# A minibinder for a DUF4054 domain-containing protein from Thioclava

Target sequence: MSFDILFCRNQEDVLDLKNHTDFLALFDADIGGRVYDGYDDFYVTDQTLAIADARLAVALTSAGIGSHEVQSEIPNGFCDIDARTAHWSYLLRCYPALLEMLRENIRDHGPLVCAYG

Starting minibinder, 93 residues: SYHLFFLEELVEKLKKDLTPKKKYLYFVIIERLLEDIIETEDDISEFKDLIDEAFELFLENYDKFKEKFPDDIDDLERIVEVFKEIKEKLASQ

Predicted structure:
């Protein structure tokens, strides 16, 4: 099974992830999202990323992963891997840098839309 | 543990009034989570009640998923298979 996750703006793909369902779940604070029939796309803003950061902090704490154990940068090729081939704890250690990359993109270029399926 | 925390949260969310698409998403997340539990955990007995509840919820929605997502039947069967696999591991403990 392949579950694609796309962060985009207009016609520009900013981040395309394969099977990173644990990353998508960080955005599960569904308070600001709208549900259309068959479409659950949502806006990604500073506010949605702040919620995702908070959820990731809880996940890291629950996993026993300290802040000094997370990656400071996204590893080369990380965004191209199939997440099903990687250990979940490795993924969690990389996600803070991934959220920061999205935050920097939004700061420089405005909000994104996340589509998945 | 991380996996127990996450599974409990997902099962509670599935009890809410959700669209079929959102329920389906949560079961896709649960599928990956169960695969991770199978691969990572030696003793999964503490997960039993949550796994049983998640499977009951999945079966309650199975026909709706087949109707709404006919192109995803292979994916739905994969979710069934991961539930069978983890329940077999439970039974062996």
């Amino acid at each position: 099974m392949s579950f694609d996750i796309l962060f985009c703006r207009n016609q520009e793909d900013v981040l395309d992830l394969k099977n990173h369902t644990d990353f998508l779940a960080l955005f599960d604070a569904d308070i600001g999202g709208r549900v259309y029939d068959g479409y659950d796309d949502f806006y990604v803003t500073d506010q949605t990323l702040a919620i995702a950061d908070a959820r990731l902090a809880v996940a890291l704490t629950s996993a026993g992963i300290g802040s000094h154990e997370v990656q400071s940068e996204i590893p080369n090729g990380f965004c191209d891997i199939d997440a099903r081939t990687a250990h979940w704890s490795y993924l969690l250690r990389c996600y803070p840098a991934l959220l920061e990359m999205l935050r920097e993109n939004i700061r420089d270029h405005g909000p994104l839309v996340c589509a998945y399926g | 543990s991380y996996h127990l925390f996450f599974l409990e949260e997902l099962v509670e969310k599935l009890k809410k009034d959700l669209t079929p698409k959102k329920k389906y998403l949560y079961f896709v997340i649960i599928e990956r989570l169960l695969e991770d539990i199978i691969e990572t955990e030696d003793d999964i007995s503490e997960f039993k009640d949550l796994i049983d509840e998640a499977f009951e919820l999945f079966l309650e929605n199975y026909d709706k998923f087949k109707e709404k997502f006919p192109d995803d039947i292979d994916d739905l069967e994969r979710i069934v298979e991961v539930f069978k696999e983890i329940k077999e591991k439970l039974a062996s403990q």

The site on this Thioclava protein combines helical residues, including Thr21, Asp22, Ala25, Arg55, Ala59 and Trp88, with strand residues Tyr116 and Gly117 and loop residues such as Met1, Phe3 and Asp40. All structures and binding outcomes here come from computation, not from experiment. Each mutant changes one binder residue in the running best and is compared with that design.

## Facing the target's helices

The first mutation, p.Arg32Ala, removes a helix 2 side chain that hydrogen-bonds to the backbone of target Ala83. Predicted affinity falls sharply, and the starting design stays. The mutant cannot be placed reliably on the target, which suggests that the long, charged arginine helps to position the binder.

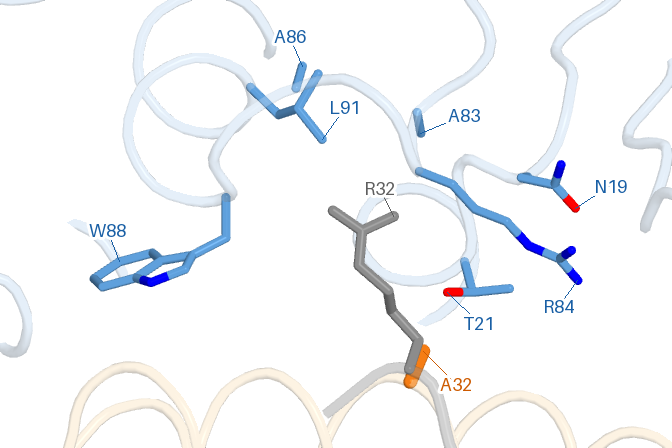
p.Arg32Ala with target Thr21, Ala83 and Arg84; in the close-ups, the old side chain is gray, the new one orange and target residues blue. Here and below, any dashes link polar atoms that lie close in one sampled model; the discussion ignores those that don't recur across predictions.

In helix 1, p.Phe6Met replaces a ring that rests against target Ala25. Predicted affinity increases, and this mutant becomes the running best. Met6 lies against target Asp22, while binder Tyr2 gains hydrogen bonds to target Asp22 and Ser62. A flexible side chain may let the helix settle more comfortably.

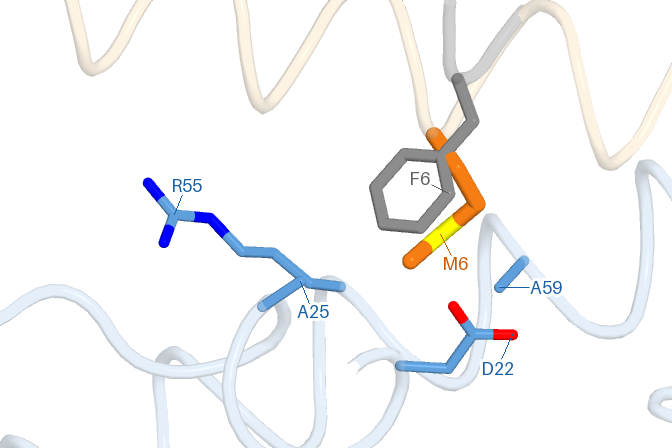
p.Phe6Met with target Asp22, Ala25, Arg55 and Ala59.

Next, p.Met6Thr exchanges that methionine, beside target Asp22, for a short, branched residue. The change is expected to hurt, so Met6 stays. Thr6 makes no lasting contact, the binder moves, and its Tyr2 loses those hydrogen bonds. This position seems to need reach as well as flexibility.

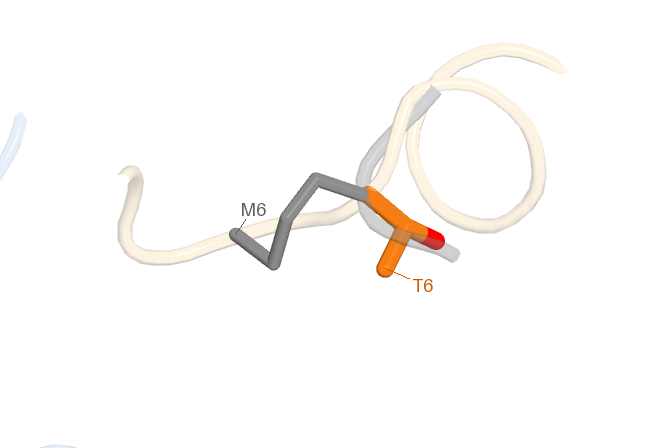
p.Met6Thr, with the old binder laid onto the new pose and no target residue close enough to draw.

The mutation p.Asp36Arg reverses a helix 2 charge that has no consistent target partner in the running best. It is predicted to boost binding greatly and is carried forward. The binder repositions, with Arg36 forming a salt bridge to target Asp22 and lying against target Trp88. Arginine plausibly suits both, offering a positive charge to the acid and a long, flat-tipped side chain to the ring.

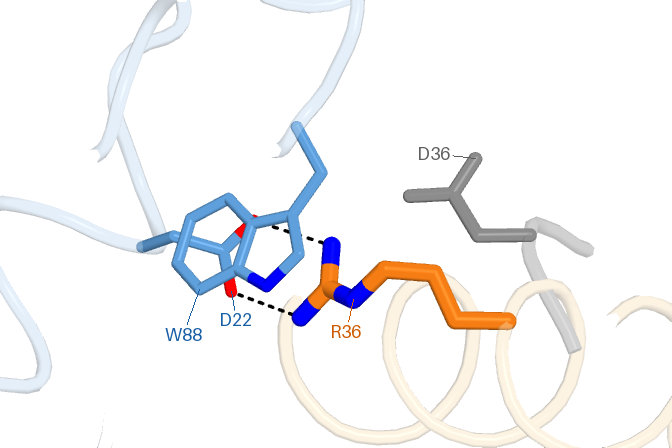
p.Asp36Arg with target Asp22 and Trp88.

## Helix 2 near target Phe3

Binder Leu25 nestles among target Phe3, Thr21, Leu24 and Tyr116, and p.Leu25Phe enlarges it. Predicted affinity decreases steeply, so leucine stays. The ring touches target Phe3, Tyr116 and Gly117 but leaves Thr21 and Leu24, and binder Thr19 and Lys21 lose hydrogen bonds. The pocket probably fits leucine too closely to accept a rigid ring.

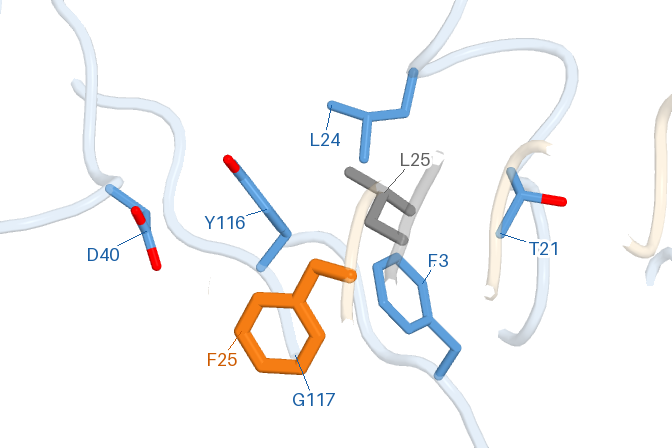
p.Leu25Phe with target Phe3, Thr21, Leu24, Tyr116 and Gly117.

Next door, p.Tyr24Ala trims a ring that contacts target Met1 and Phe3. This is predicted to stabilize the complex, and the mutant becomes the running best. Ala24 still touches target Met1, and binder Val28 now reaches target Thr21. Removing bulk may let helix 2 sit closer.

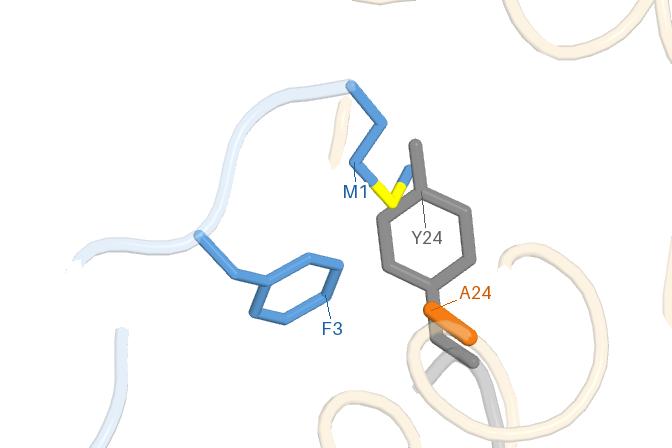
p.Tyr24Ala with target Met1 and Phe3.

## Charged contacts

The mutation p.Lys16Met takes the charge from a binder loop residue that forms a salt bridge with target Asp30. Predicted affinity is essentially unchanged, and Lys16 is kept. Methionine finds no regular partner, so the bridge appears to contribute little.

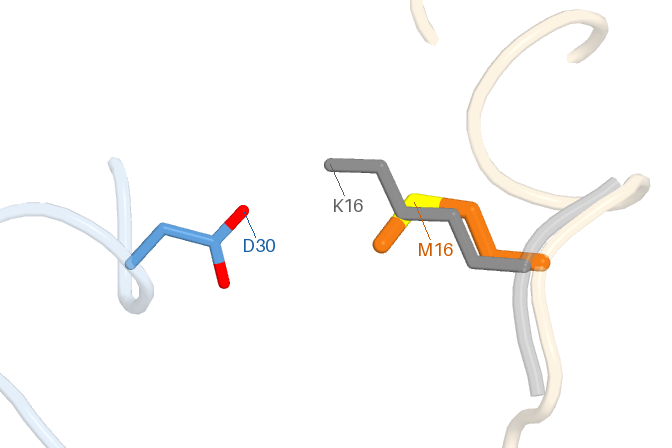
p.Lys16Met with target Asp30.

In helix 1, p.Lys13Thr replaces a lysine paired with target Asp28 and Asp30. Predicted binding holds about level, and the mutation is not adopted. Thr13 touches target Ile31 and hydrogen-bonds to the backbone of target Gly32, while binder Lys22 pairs with target Asp28. These gains may offset the lost bridges, including one between binder Arg32 and target Asp22.

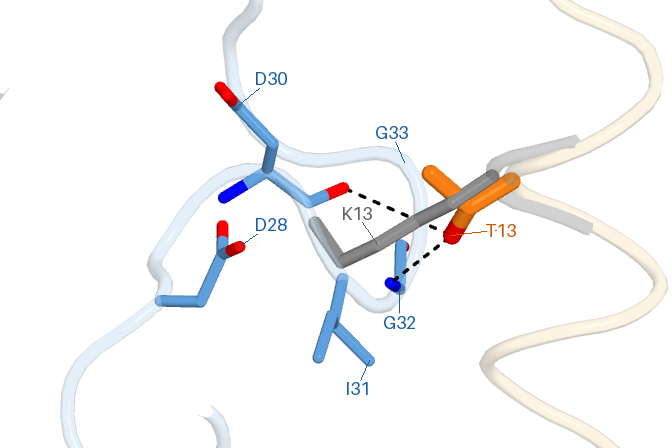
p.Lys13Thr with target Asp28, Asp30, Ile31 and Gly32.

With p.Glu9Asp, the helix 1 acid that pairs with target Arg55 becomes shorter. This is expected to make little difference, and Glu9 remains. Aspartate keeps the salt bridge, so either length apparently serves.

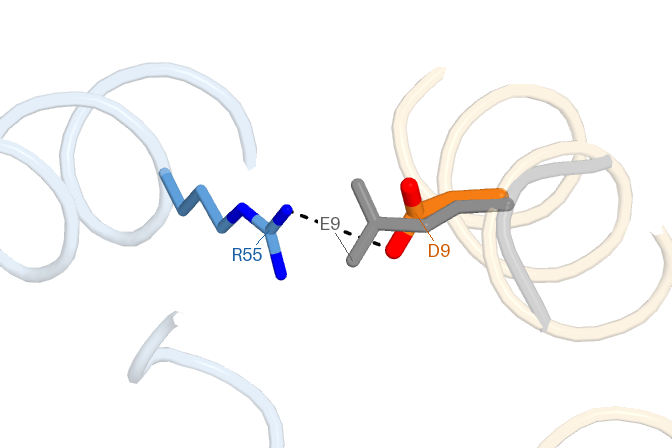
p.Glu9Asp with target Arg55.

Binder Arg32 by now forms a salt bridge with target Asp22, and p.Arg32Glu reverses its charge. The mutation is predicted to destabilize the complex severely and is dropped. Glu32 hydrogen-bonds to target Thr21 but sits near the like-charged Asp22. Attraction has probably turned into repulsion.

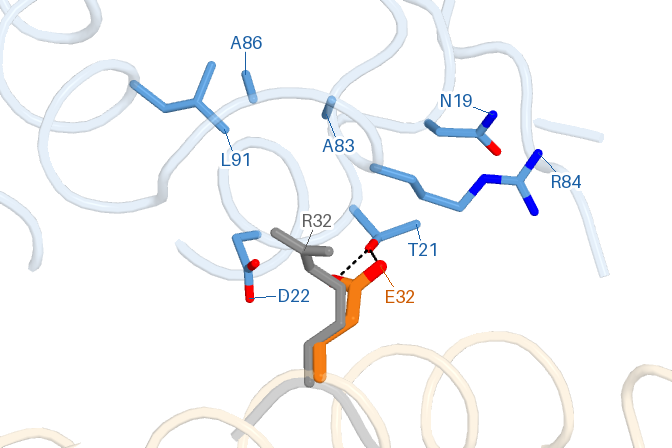
p.Arg32Glu with target Asn19, Thr21, Asp22 and Arg84.

## The edges of the interface

In helix 4, p.Leu76Tyr replaces a leucine that only grazes target Met1. Predicted affinity falls, so Leu76 stays. Tyrosine makes no persistent target contact, and binder Lys16 and Lys21 lose polar links. The local contacts do not explain the result, though the ring might disturb the binder's own packing.

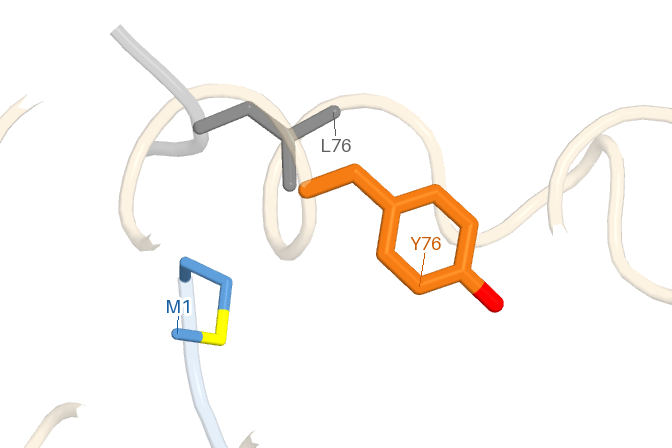
p.Leu76Tyr with target Met1.

At the binder's N-terminus, p.Ser1Asn changes a residue that brushes target Ser62. Predicted affinity stays about the same, and serine is retained. Asparagine makes equally faint contact, as might be expected of a peripheral position.

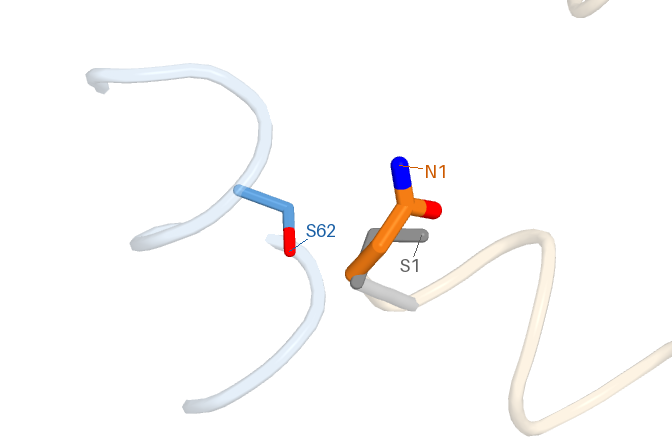
p.Ser1Asn with target Ser62.

## Along helices 1 and 2

The mutation p.Leu25Tyr revisits the leucine held by target Phe3, Thr21, Leu24 and Tyr116. It is predicted to diminish binding greatly and is set aside. Tyr25 keeps target Leu24 and Tyr116 but loses Phe3 and Thr21, and binder Lys21 parts from target Tyr116. As with phenylalanine, the ring seems a poor match for the pocket's shape.

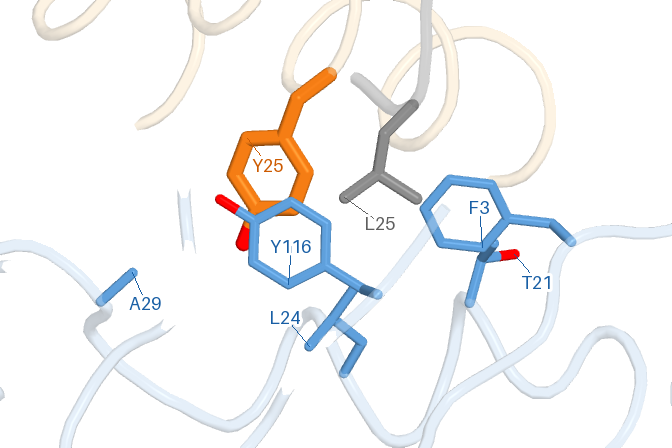
p.Leu25Tyr with target Phe3, Thr21, Leu24 and Tyr116.

With p.Arg36Glu, an acid replaces the arginine that engages target Asp22 and Trp88. Predicted affinity decreases, and Arg36 stays. Glu36 still lies against the tryptophan but cannot form the salt bridge. Since both acids tried here trail arginine, positive charge is the likely advantage.

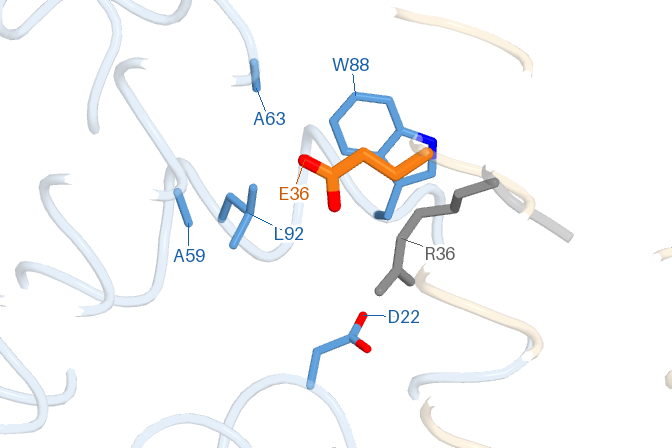
p.Arg36Glu with target Asp22 and Trp88.

Binder Tyr2 covers target Val58 and Ala59 and makes a backbone hydrogen bond to target Ser62; p.Tyr2Ile removes its ring. The change is expected to hurt and is not kept. Of those partners Ile2 retains only Val58, and the binder sits differently, its Phe5 and Met6 leaving target Arg55 and Ala25. The broad ring may help seat helix 1.

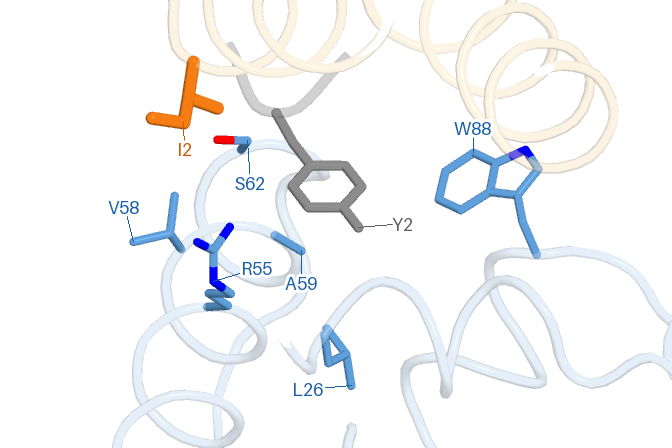
p.Tyr2Ile with target Arg55, Val58, Ala59 and Ser62.

In helix 2, p.Val28Trp enlarges a valine that touches target Met1, Phe3 and Thr21. Predicted affinity falls a long way, so valine remains. Trp28 keeps target Met1 and Phe3 but loses Thr21, and binder Ala24 comes away from target Met1. The large ring probably props the helix off the surface.

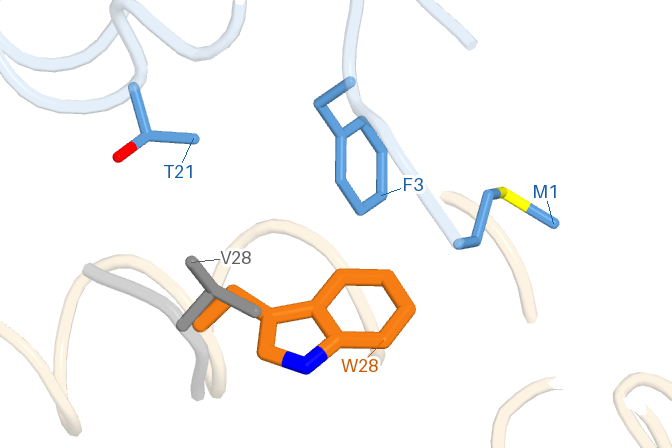
p.Val28Trp with target Met1, Phe3 and Thr21.

The mutation p.Arg32Leu puts a nonpolar side chain in place of the arginine paired with target Asp22. It is predicted to diminish binding, and Arg32 stays. The binder changes position, and Leu32 only skims target Thr21. Alanine, glutamate and leucine all lack arginine's reach and positive charge, which likely explains why none can replace it.

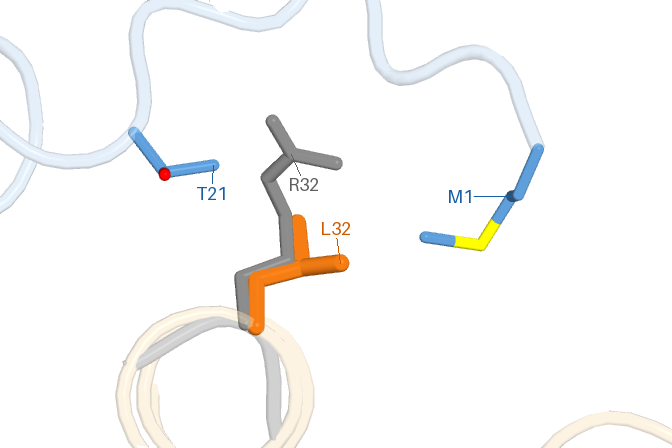
p.Arg32Leu, with the old binder laid onto the new pose and target Met1 and Thr21 drawn.

## What the target wants from a binder

The best design overall carries p.Phe6Met, p.Tyr24Ala and p.Asp36Arg. Its predicted affinity is far above that of the starting design, and its interface is modelled with confidence.

Final sequence: SYHLFMLEELVEKLKKDLTPKKKALYFVIIERLLERIIETEDDISEFKDLIDEAFELFLENYDKFKEKFPDDIDDLERIVEVFKEIKEKLASQ

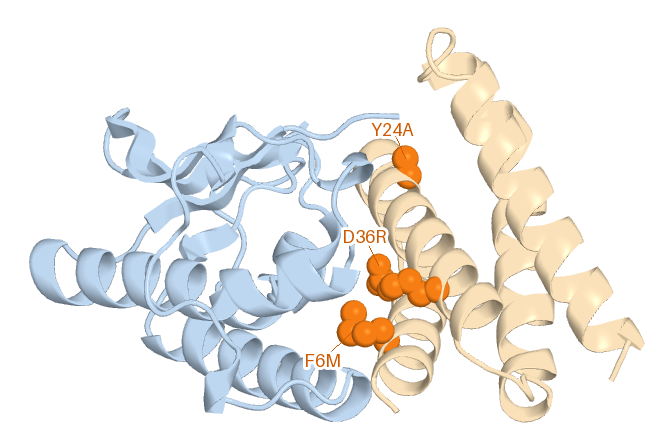
The whole final complex, with the target pale blue, the binder pale orange and side chains that differ from the start as orange spheres.

The predictions favor arginine at binder positions 32 and 36, where both pair with target Asp22 and Arg36 also rests on target Trp88. They favor compact nonpolar residues earlier in helix 2: Ala24 against target Met1, Leu25 among target Phe3, Thr21, Leu24 and Tyr116, and Val28 against target Met1, Phe3 and Thr21. In helix 1, they prefer a tyrosine ring at position 2, over target Val58 and Ala59, and a long, flexible methionine at position 6, beside target Ala25.

Binder positions 1, 9, 13 and 16 each tolerate the substitution tried. The predictions argue against acids at binder positions 32 and 36, alanine or leucine at 32, a short, branched residue at 2 or 6, and bulky rings at 24, 25, 28 and 76.